The target was a thioredoxin family protein from Listeria.

Target sequence: MEIWQKTQFEQQLAERRDFILYFYTPTCGVCQLAGQLIEFVEAAQPERHFAKADLNFFPDVAEQHHIRSVPALLKYQNGQLQKISYELNNVTSIFEFVTAD

Starting minibinder sequence: SKLTKKERIKEIKKKLQKAARKFVKKYYKRNGSDDGSEEAALLLKEMKIFIDLMLDLFEQNGADDEQVEKFVRRFEKFIQ

Predicted starting complex, target first:
């Protein structure tokens, strides 16, 4: 899963791209498991663009979208946030979140 | 002797589940903690669920061998 800095995220928004963005922090104990499950879903969804980022470097995004905790999974369409999931310990829930269009 | 499509999917399932057990052992050997045994069990459970989910979807949707092979290659790449 590709790791984004803020500039890559801003470029995706400016280009009105579709993507799945996973927010974690280095101090989050459960984020390792969540990341592994998201990567399994990424393997099954090669047509979708997945990325991950450290939420500590995205305070404006966290405030704007009221991101309450990590791990958090965000679905963007045409550069616009559509939905957020915090149910990231269940691969079926992650798969359904990613594939529901 | 050629296997039927259903038999091939069953063999792929067994192969991927065996690979998942090896991956989980390798993952928790590197991390080396007692809390890791519960996390290892949860990770292995979720990997088995996902393998079943994907193979059932492929069978239900009549996926061809190329689609199944692409998934297997991508999945094995992530767990190596």
């Amino acid at each position: 899963m590709e790791i984004w800095q803020k500039t890559q995220f801003e470029q995706q928004l400016a280009e009105r791209r579709d993507f799945i963005l996973y927010f974690y922090t280095p101090t989050c104990g459960v984020c390792q498991l969540a990341g592994q499950l998201i990567e399994f879903v990424e393997a099954a969804q090669p047509e979708r663009h997945f990325a991950k980022a450290d939420l500590n470097f995205f305070p404006d995004v966290a405030e704007q979208h009221h991101i309450r905790s990590v791990p958090a999974l965000l679905k963007y369409q045409n550069g616009q946030l559509q939905k957020i999931s915090y149910e990231l310990n269940n691969v079926t829930s992650i798969f359904e979140f990613v594939t529901a269009d | 002797s050629k296997l039927t499509k259903k038999e091939r999917i069953k063999e792929i399932k067994k192969k991927l589940q065996k690979a998942a057990r090896k991956f989980v052992k390798k993952y928790y050997k590197r991390n080396g903690s007692d809390d890791g045994s519960e996390e290892a069990a949860l990770l292995l459970k979720e990997m088995k669920i996902f393998i079943d989910l994907m193979l059932d979807l492929f069978e239900q949707n009549g996926a061809d061998d190329e689609q199944v092979e692409k998934f297997v290659r991508r999945f094995e790449k992530f767990i190596q």

All structures and changes in binding were predicted computationally, not measured.

## Variant 1

E46I and F50L together gave much lower predicted affinity than the starting design, which remained the parent. Binder Glu46 had hydrogen-bonded to the backbone of target Val91, and binder Phe50 had rested against target Phe40, Val41, Ala44 and Val91. The variant could not be placed reliably, but an isoleucine side chain cannot form that bond, and leucine offers less surface than phenylalanine.

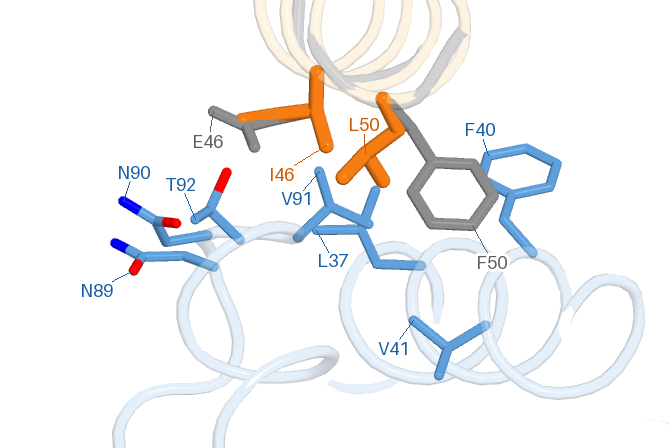
E46I and F50L overlaid on the parent's pose near target Leu37, Phe40 and Val91, with old side chains gray, new ones orange and target residues blue. In every panel, a dashed line is a polar contact in that particular model; only those that persist from model to model count as bonds in the text.

## Variant 2

With E39K, I49R and R74K, predicted affinity fell sharply, and the binding pose was uncertain. Replacing binder Ile49, which had touched target Val91, may have put charge against a nonpolar patch, although no mutation was isolated.

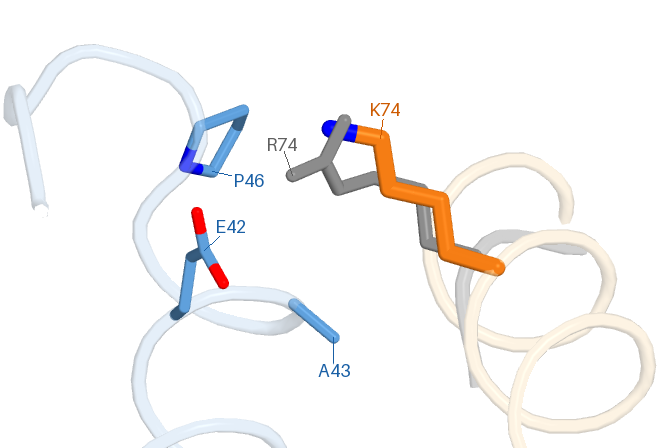
R74K beside target Glu42, Ala43 and Pro46.

## Variant 3

Y27W raised predicted affinity and was carried forward. In the binder's first helix, tryptophan kept tyrosine's contact with target Gln32 but lost its hydrogen bond. Binder Phe23 and Ile79 gained contacts with target Gln36 and Phe40, respectively, suggesting that the larger ring improved the wider fit.

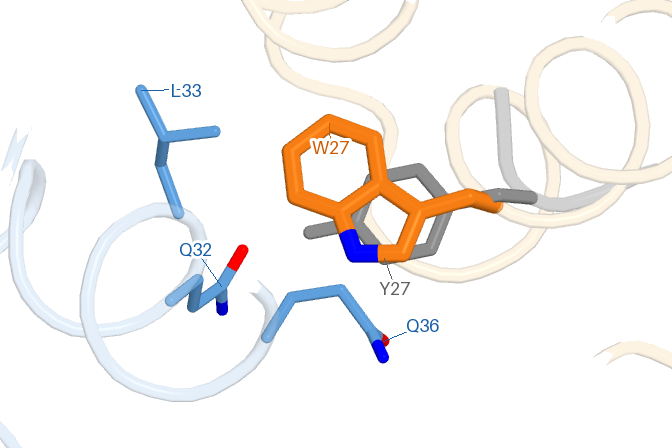
Y27W near target Gln32, Leu33 and Gln36.

## Variant 4

W27S with L43Y left predicted affinity far below the new parent's. Binder Ser27 no longer reached target Gln32, while binder Tyr43 traded target Phe40 for Leu37. Either the missing ring or the bulkier tyrosine could have loosened the packing.

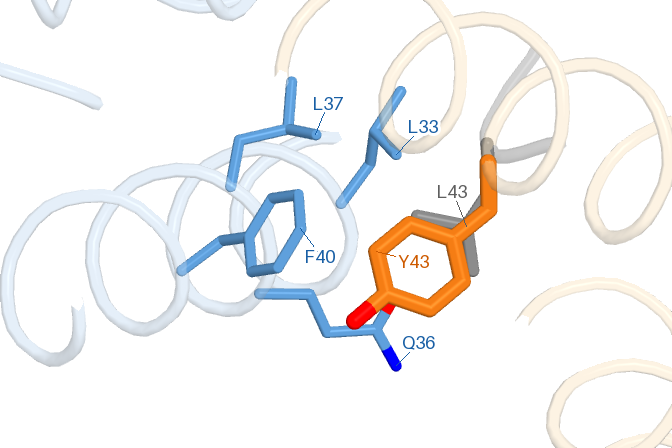
L43Y among target Leu33, Gln36, Leu37 and Phe40.

## Variant 5

N31H, L42F and R74N left predicted affinity about unchanged and were not kept. Binder His31 still touched target Gln32, and binder Phe42 added target Asn89, but binder Asn74 lacked arginine's hydrogen bond to the target Ala43 backbone. Gains and losses may have cancelled.

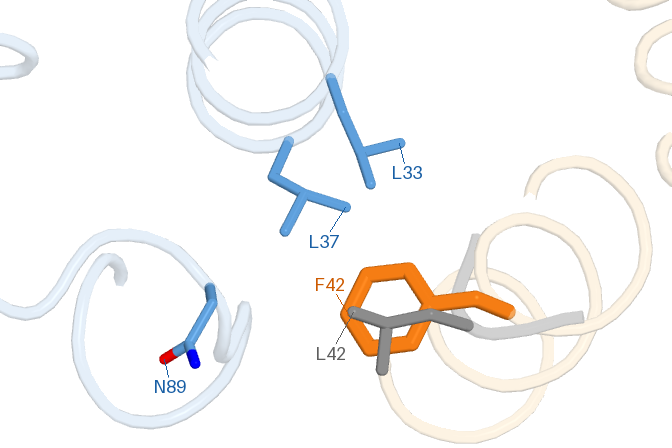
L42F beside target Leu33, Leu37 and Asn89.

## Variant 6

L43E alone greatly lowered predicted affinity and yielded no dependable pose. Leu43, in the binder's second helix, had lain against target Leu33, Gln36 and Phe40. Burying a carboxylate in this largely nonpolar site was probably costly.

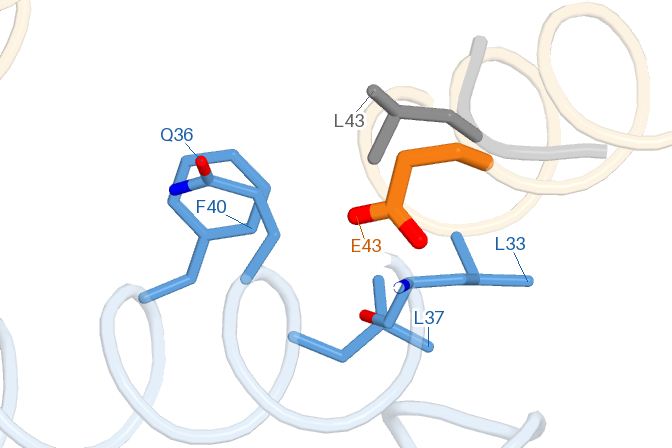
L43E overlaid on the parent's pose near target Leu33, Gln36 and Phe40.

## Variant 7

L43I lowered predicted affinity. Isoleucine retained target Leu33 and Phe40 but lost Gln36, and binder Trp27 parted from target Gln32. Shape apparently mattered as well as hydrophobicity, since isoleucine branches closer to the backbone than leucine.

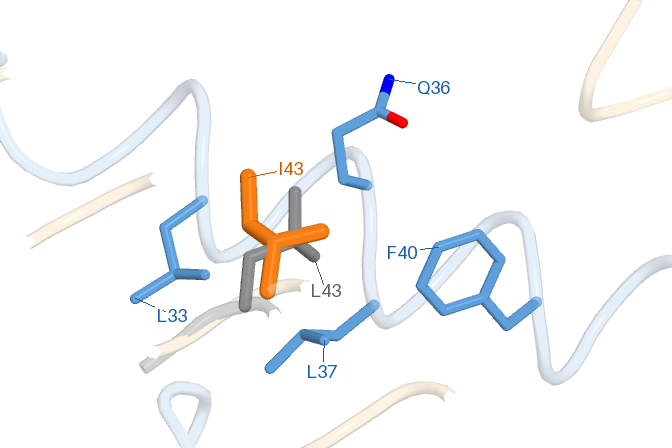
L43I among target Leu33, Gln36, Leu37 and Phe40.

## Variant 8

For N31L, F50L and F78W combined, predicted affinity was lower. Binder Leu31 lost target Gln32, and binder Leu50 lost target Val41 and Ala44. Binder Trp78 added target Ala43, but this seemingly did not offset the thinner packing elsewhere.

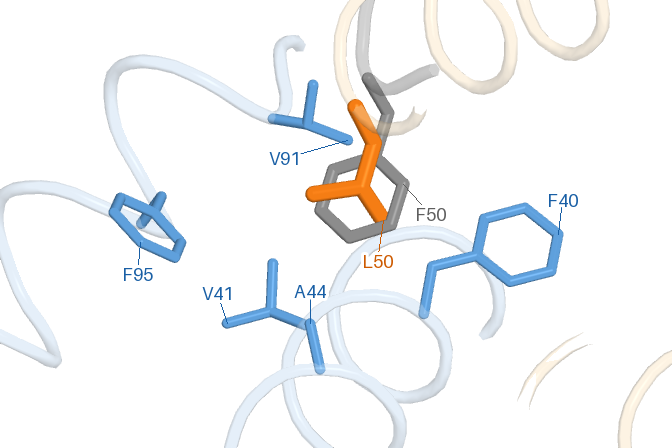
F50L facing target Phe40, Val41, Ala44 and Val91.

## Variant 9

F23L, F50Y and R74Y produced a large drop in predicted affinity, with no reliable model of the complex. Possible causes included shrinking binder Phe23 beside target Gln36 and Phe40, adding a hydroxyl to binder Phe50's nonpolar site, and removing binder Arg74's hydrogen bond.

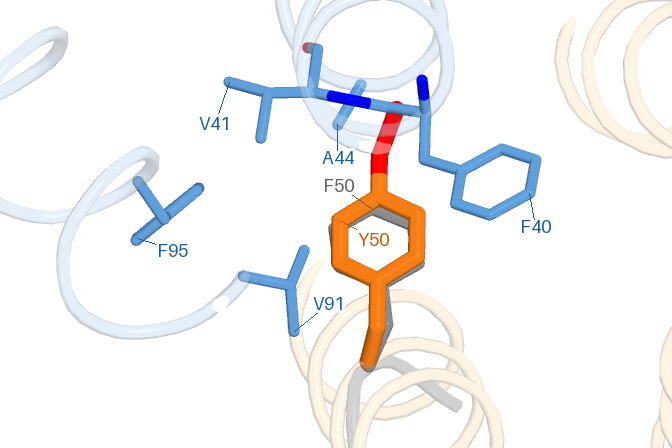
F50Y near target Phe40, Val41, Val91 and Phe95.

## Variant 10

L43F plus F75A made predicted affinity much lower and left the pose unresolved. Binder Leu43 and Phe75 had both touched target Phe40, so enlarging one and truncating the other may have spoiled the fit around that ring.

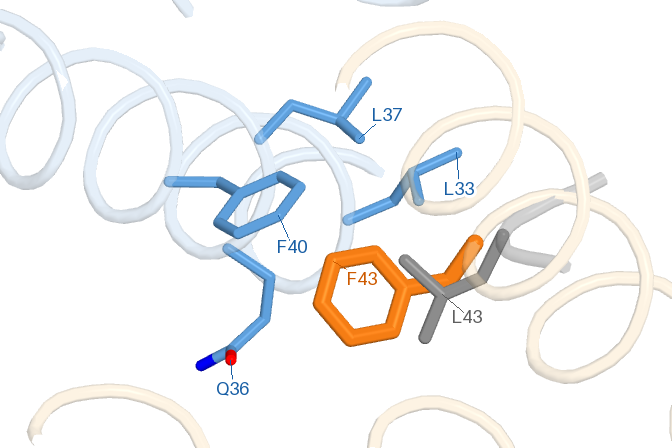
L43F beside target Leu33, Gln36 and Phe40.

## Variant 11

After N31K, E46P and F50L, predicted affinity was far lower and the interface could not be modelled with confidence. Proline removed the binder side chain that had bonded to target Val91 and may have distorted the second helix, though the other mutations could have contributed.

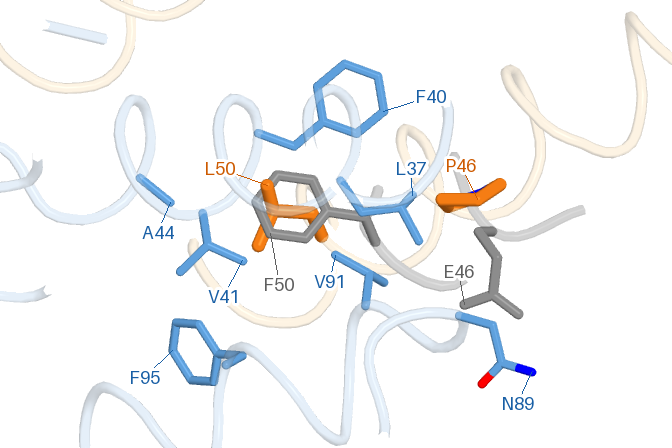
E46P and F50L near target Leu37, Phe40 and Val91.

## Variant 12

E46D, F50P and I79P sharply reduced predicted affinity, and no trustworthy pose emerged. Aspartate may have been too short to reach the target Val91 backbone. Both prolines replaced helical binder residues that had touched target Phe40, putting fold and packing at risk.

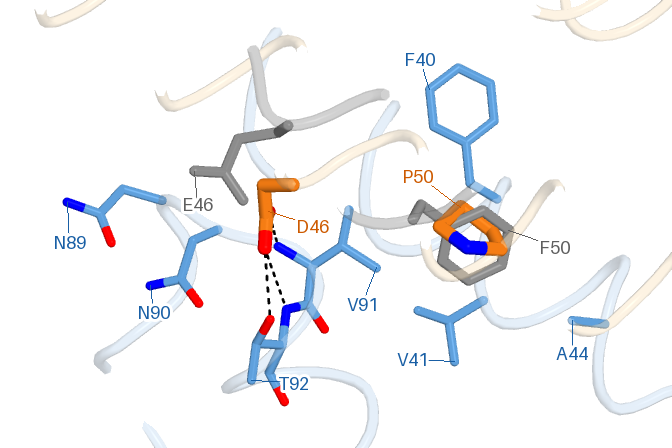
E46D and F50P near target Phe40, Asn90 and Val91.

## Variant 13

L42F with M47A gave higher predicted affinity, and both joined Y27W in the parent. Binder residue 42 shifted from target Leu33 to Leu37 and Asn89, while binder Ala47 still touched target Phe40. Alanine may have left that ring more room, but neither mutation was tested alone.

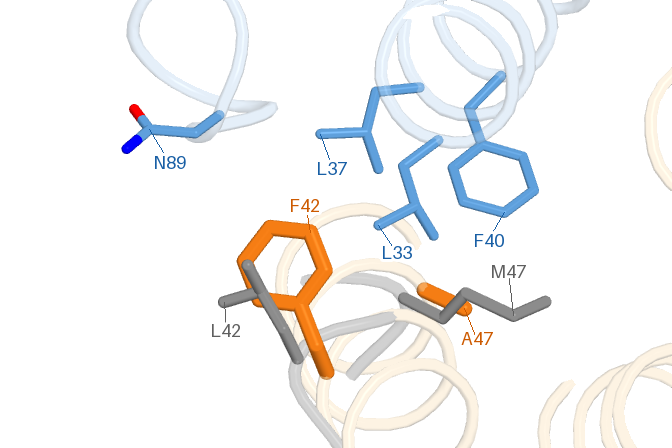
L42F and M47A with target Leu33, Leu37, Phe40 and Asn89.

## Variant 14

W27V and E39N made little difference to predicted affinity, so the parent stood. Binder Val27 only grazed target Gln32 and lost target Leu33, which binder Asn39 still touched and binder Phe42 now reached. That new contact may have compensated for the missing tryptophan.

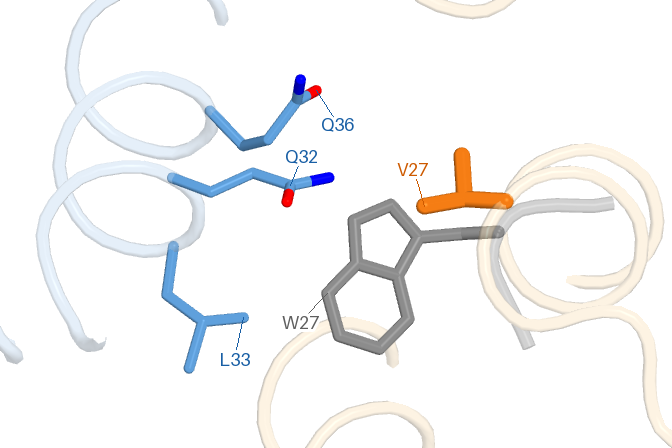
W27V beside target Gln32, Leu33 and Gln36.

## Variant 15

F71Y and R74L, in the binder's third helix, lowered predicted affinity. Tyrosine kept the contact with target Ala44. Leucine still lay against target Ala43 and Pro46 but could not reproduce arginine's hydrogen bonds to the target backbone at Glu42 and Ala43, a plausible source of the loss.

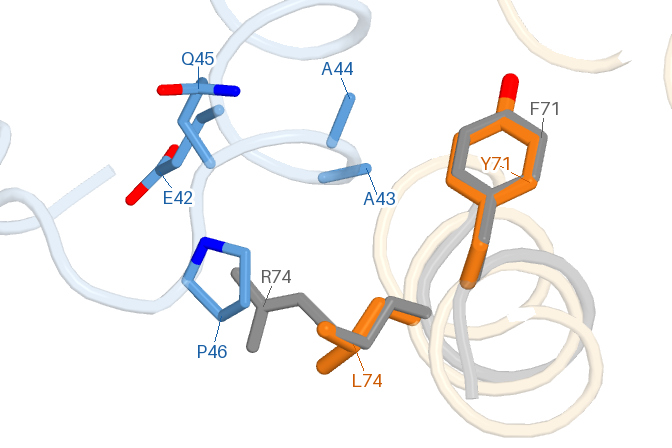
F71Y and R74L along target Glu42, Ala43, Ala44 and Pro46.

## Variant 16

With E46Q and F78M, predicted affinity rose, and both were retained. Binder Gln46 preserved the hydrogen bond to the target Val91 backbone, perhaps with a lower burial cost than charged glutamate. Flexible binder Met78 exchanged target Glu42 for Phe40, so either mutation could have helped.

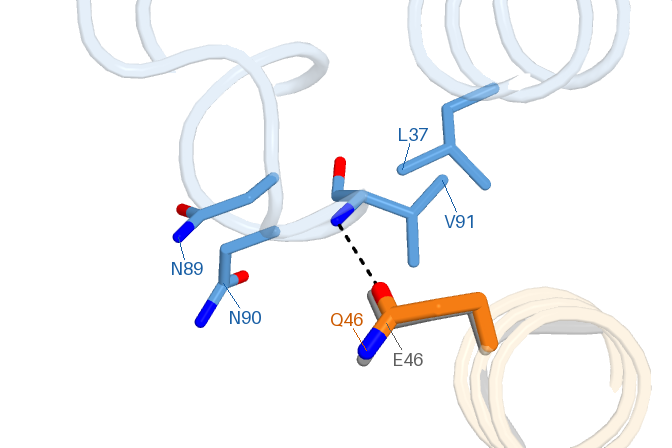
E46Q near target Leu37, Asn89, Asn90 and Val91.

## Variant 17

A19Q, Y28I and Q67R increased predicted affinity and entered the parent. None of these binder positions touched the target consistently, before or after. Binder Trp27 gained a hydrogen bond to target Gln36, possibly an indirect effect, but the contacts otherwise left the gain unexplained.

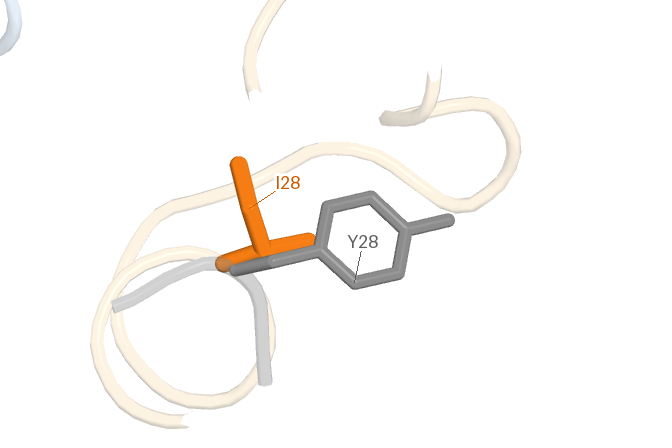
Y28I, with no target residue close enough to draw.

## Variant 18

F23I with R74F resulted in lower predicted affinity. Binder Ile23 kept target Phe40 but lost Gln36, which also lost its hydrogen bond to binder Trp27. Binder Phe74 preserved arginine's packing without its bonds to the target backbone. New backbone bonds from binder Trp27 and Arg67 apparently did not compensate.

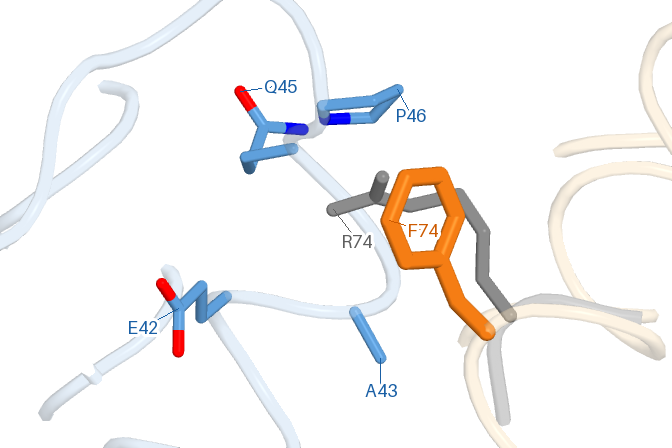
R74F beside target Glu42, Ala43 and Pro46.

## Variant 19

V24A left predicted affinity essentially the same and was not adopted. Neither side chain at this first-helix position contacted the target consistently. Elsewhere, a new hydrogen bond from binder Arg67 to the target Ala44 backbone may have balanced the one lost between binder Trp27 and target Gln36.

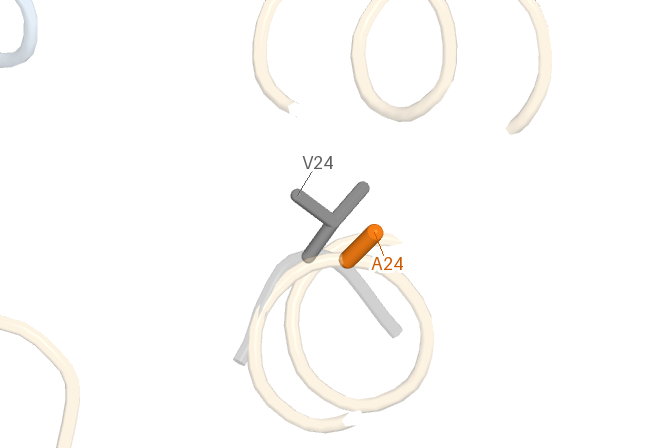
V24A, with no target residue near enough to show.

## Final design

Variant 17 was the best overall, with much higher predicted affinity than the start and a confidently modelled interface. It carried A19Q, Y27W, Y28I, L42F, E46Q, M47A, Q67R and F78M.

Final sequence: SKLTKKERIKEIKKKLQKQARKFVKKWIKRNGSDDGSEEAAFLLKQAKIFIDLMLDLFEQNGADDERVEKFVRRFEKMIQ

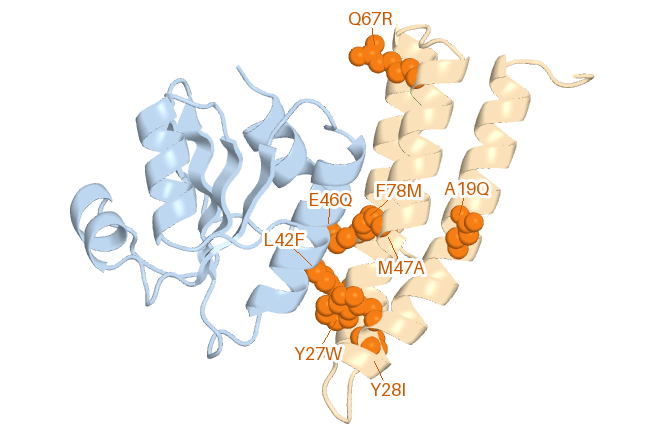
The final complex, with the target pale blue, the binder pale orange and side chains that differ from the start as orange spheres.

## What the predictions favored

The predictions favored close nonpolar packing around target Phe40, supplied by binder Phe23, Leu43, Ala47, Phe50, Phe75 and Met78. Binder Ile49, Leu53, Met54 and Leu57 extended this surface over target Val91 and Phe95. On the binder, leucine was preferred at 43, and an aromatic residue at 42 paired well with a small one at 47. Phenylalanine appeared best at 50, although it was only ever replaced alongside other mutations.

Favored polar contacts ran to the target's backbone, from binder Gln46 to target Val91 and from binder Arg74 to target Glu42 and Ala43. Tryptophan outperformed tyrosine at binder position 27, though both Trp27 and Arg74 were replaceable in one combination each. The predictions argued against acidic or beta-branched residues at binder position 43 and, less directly, against prolines in the contacting helices and hydrophobic replacements for binder Arg74.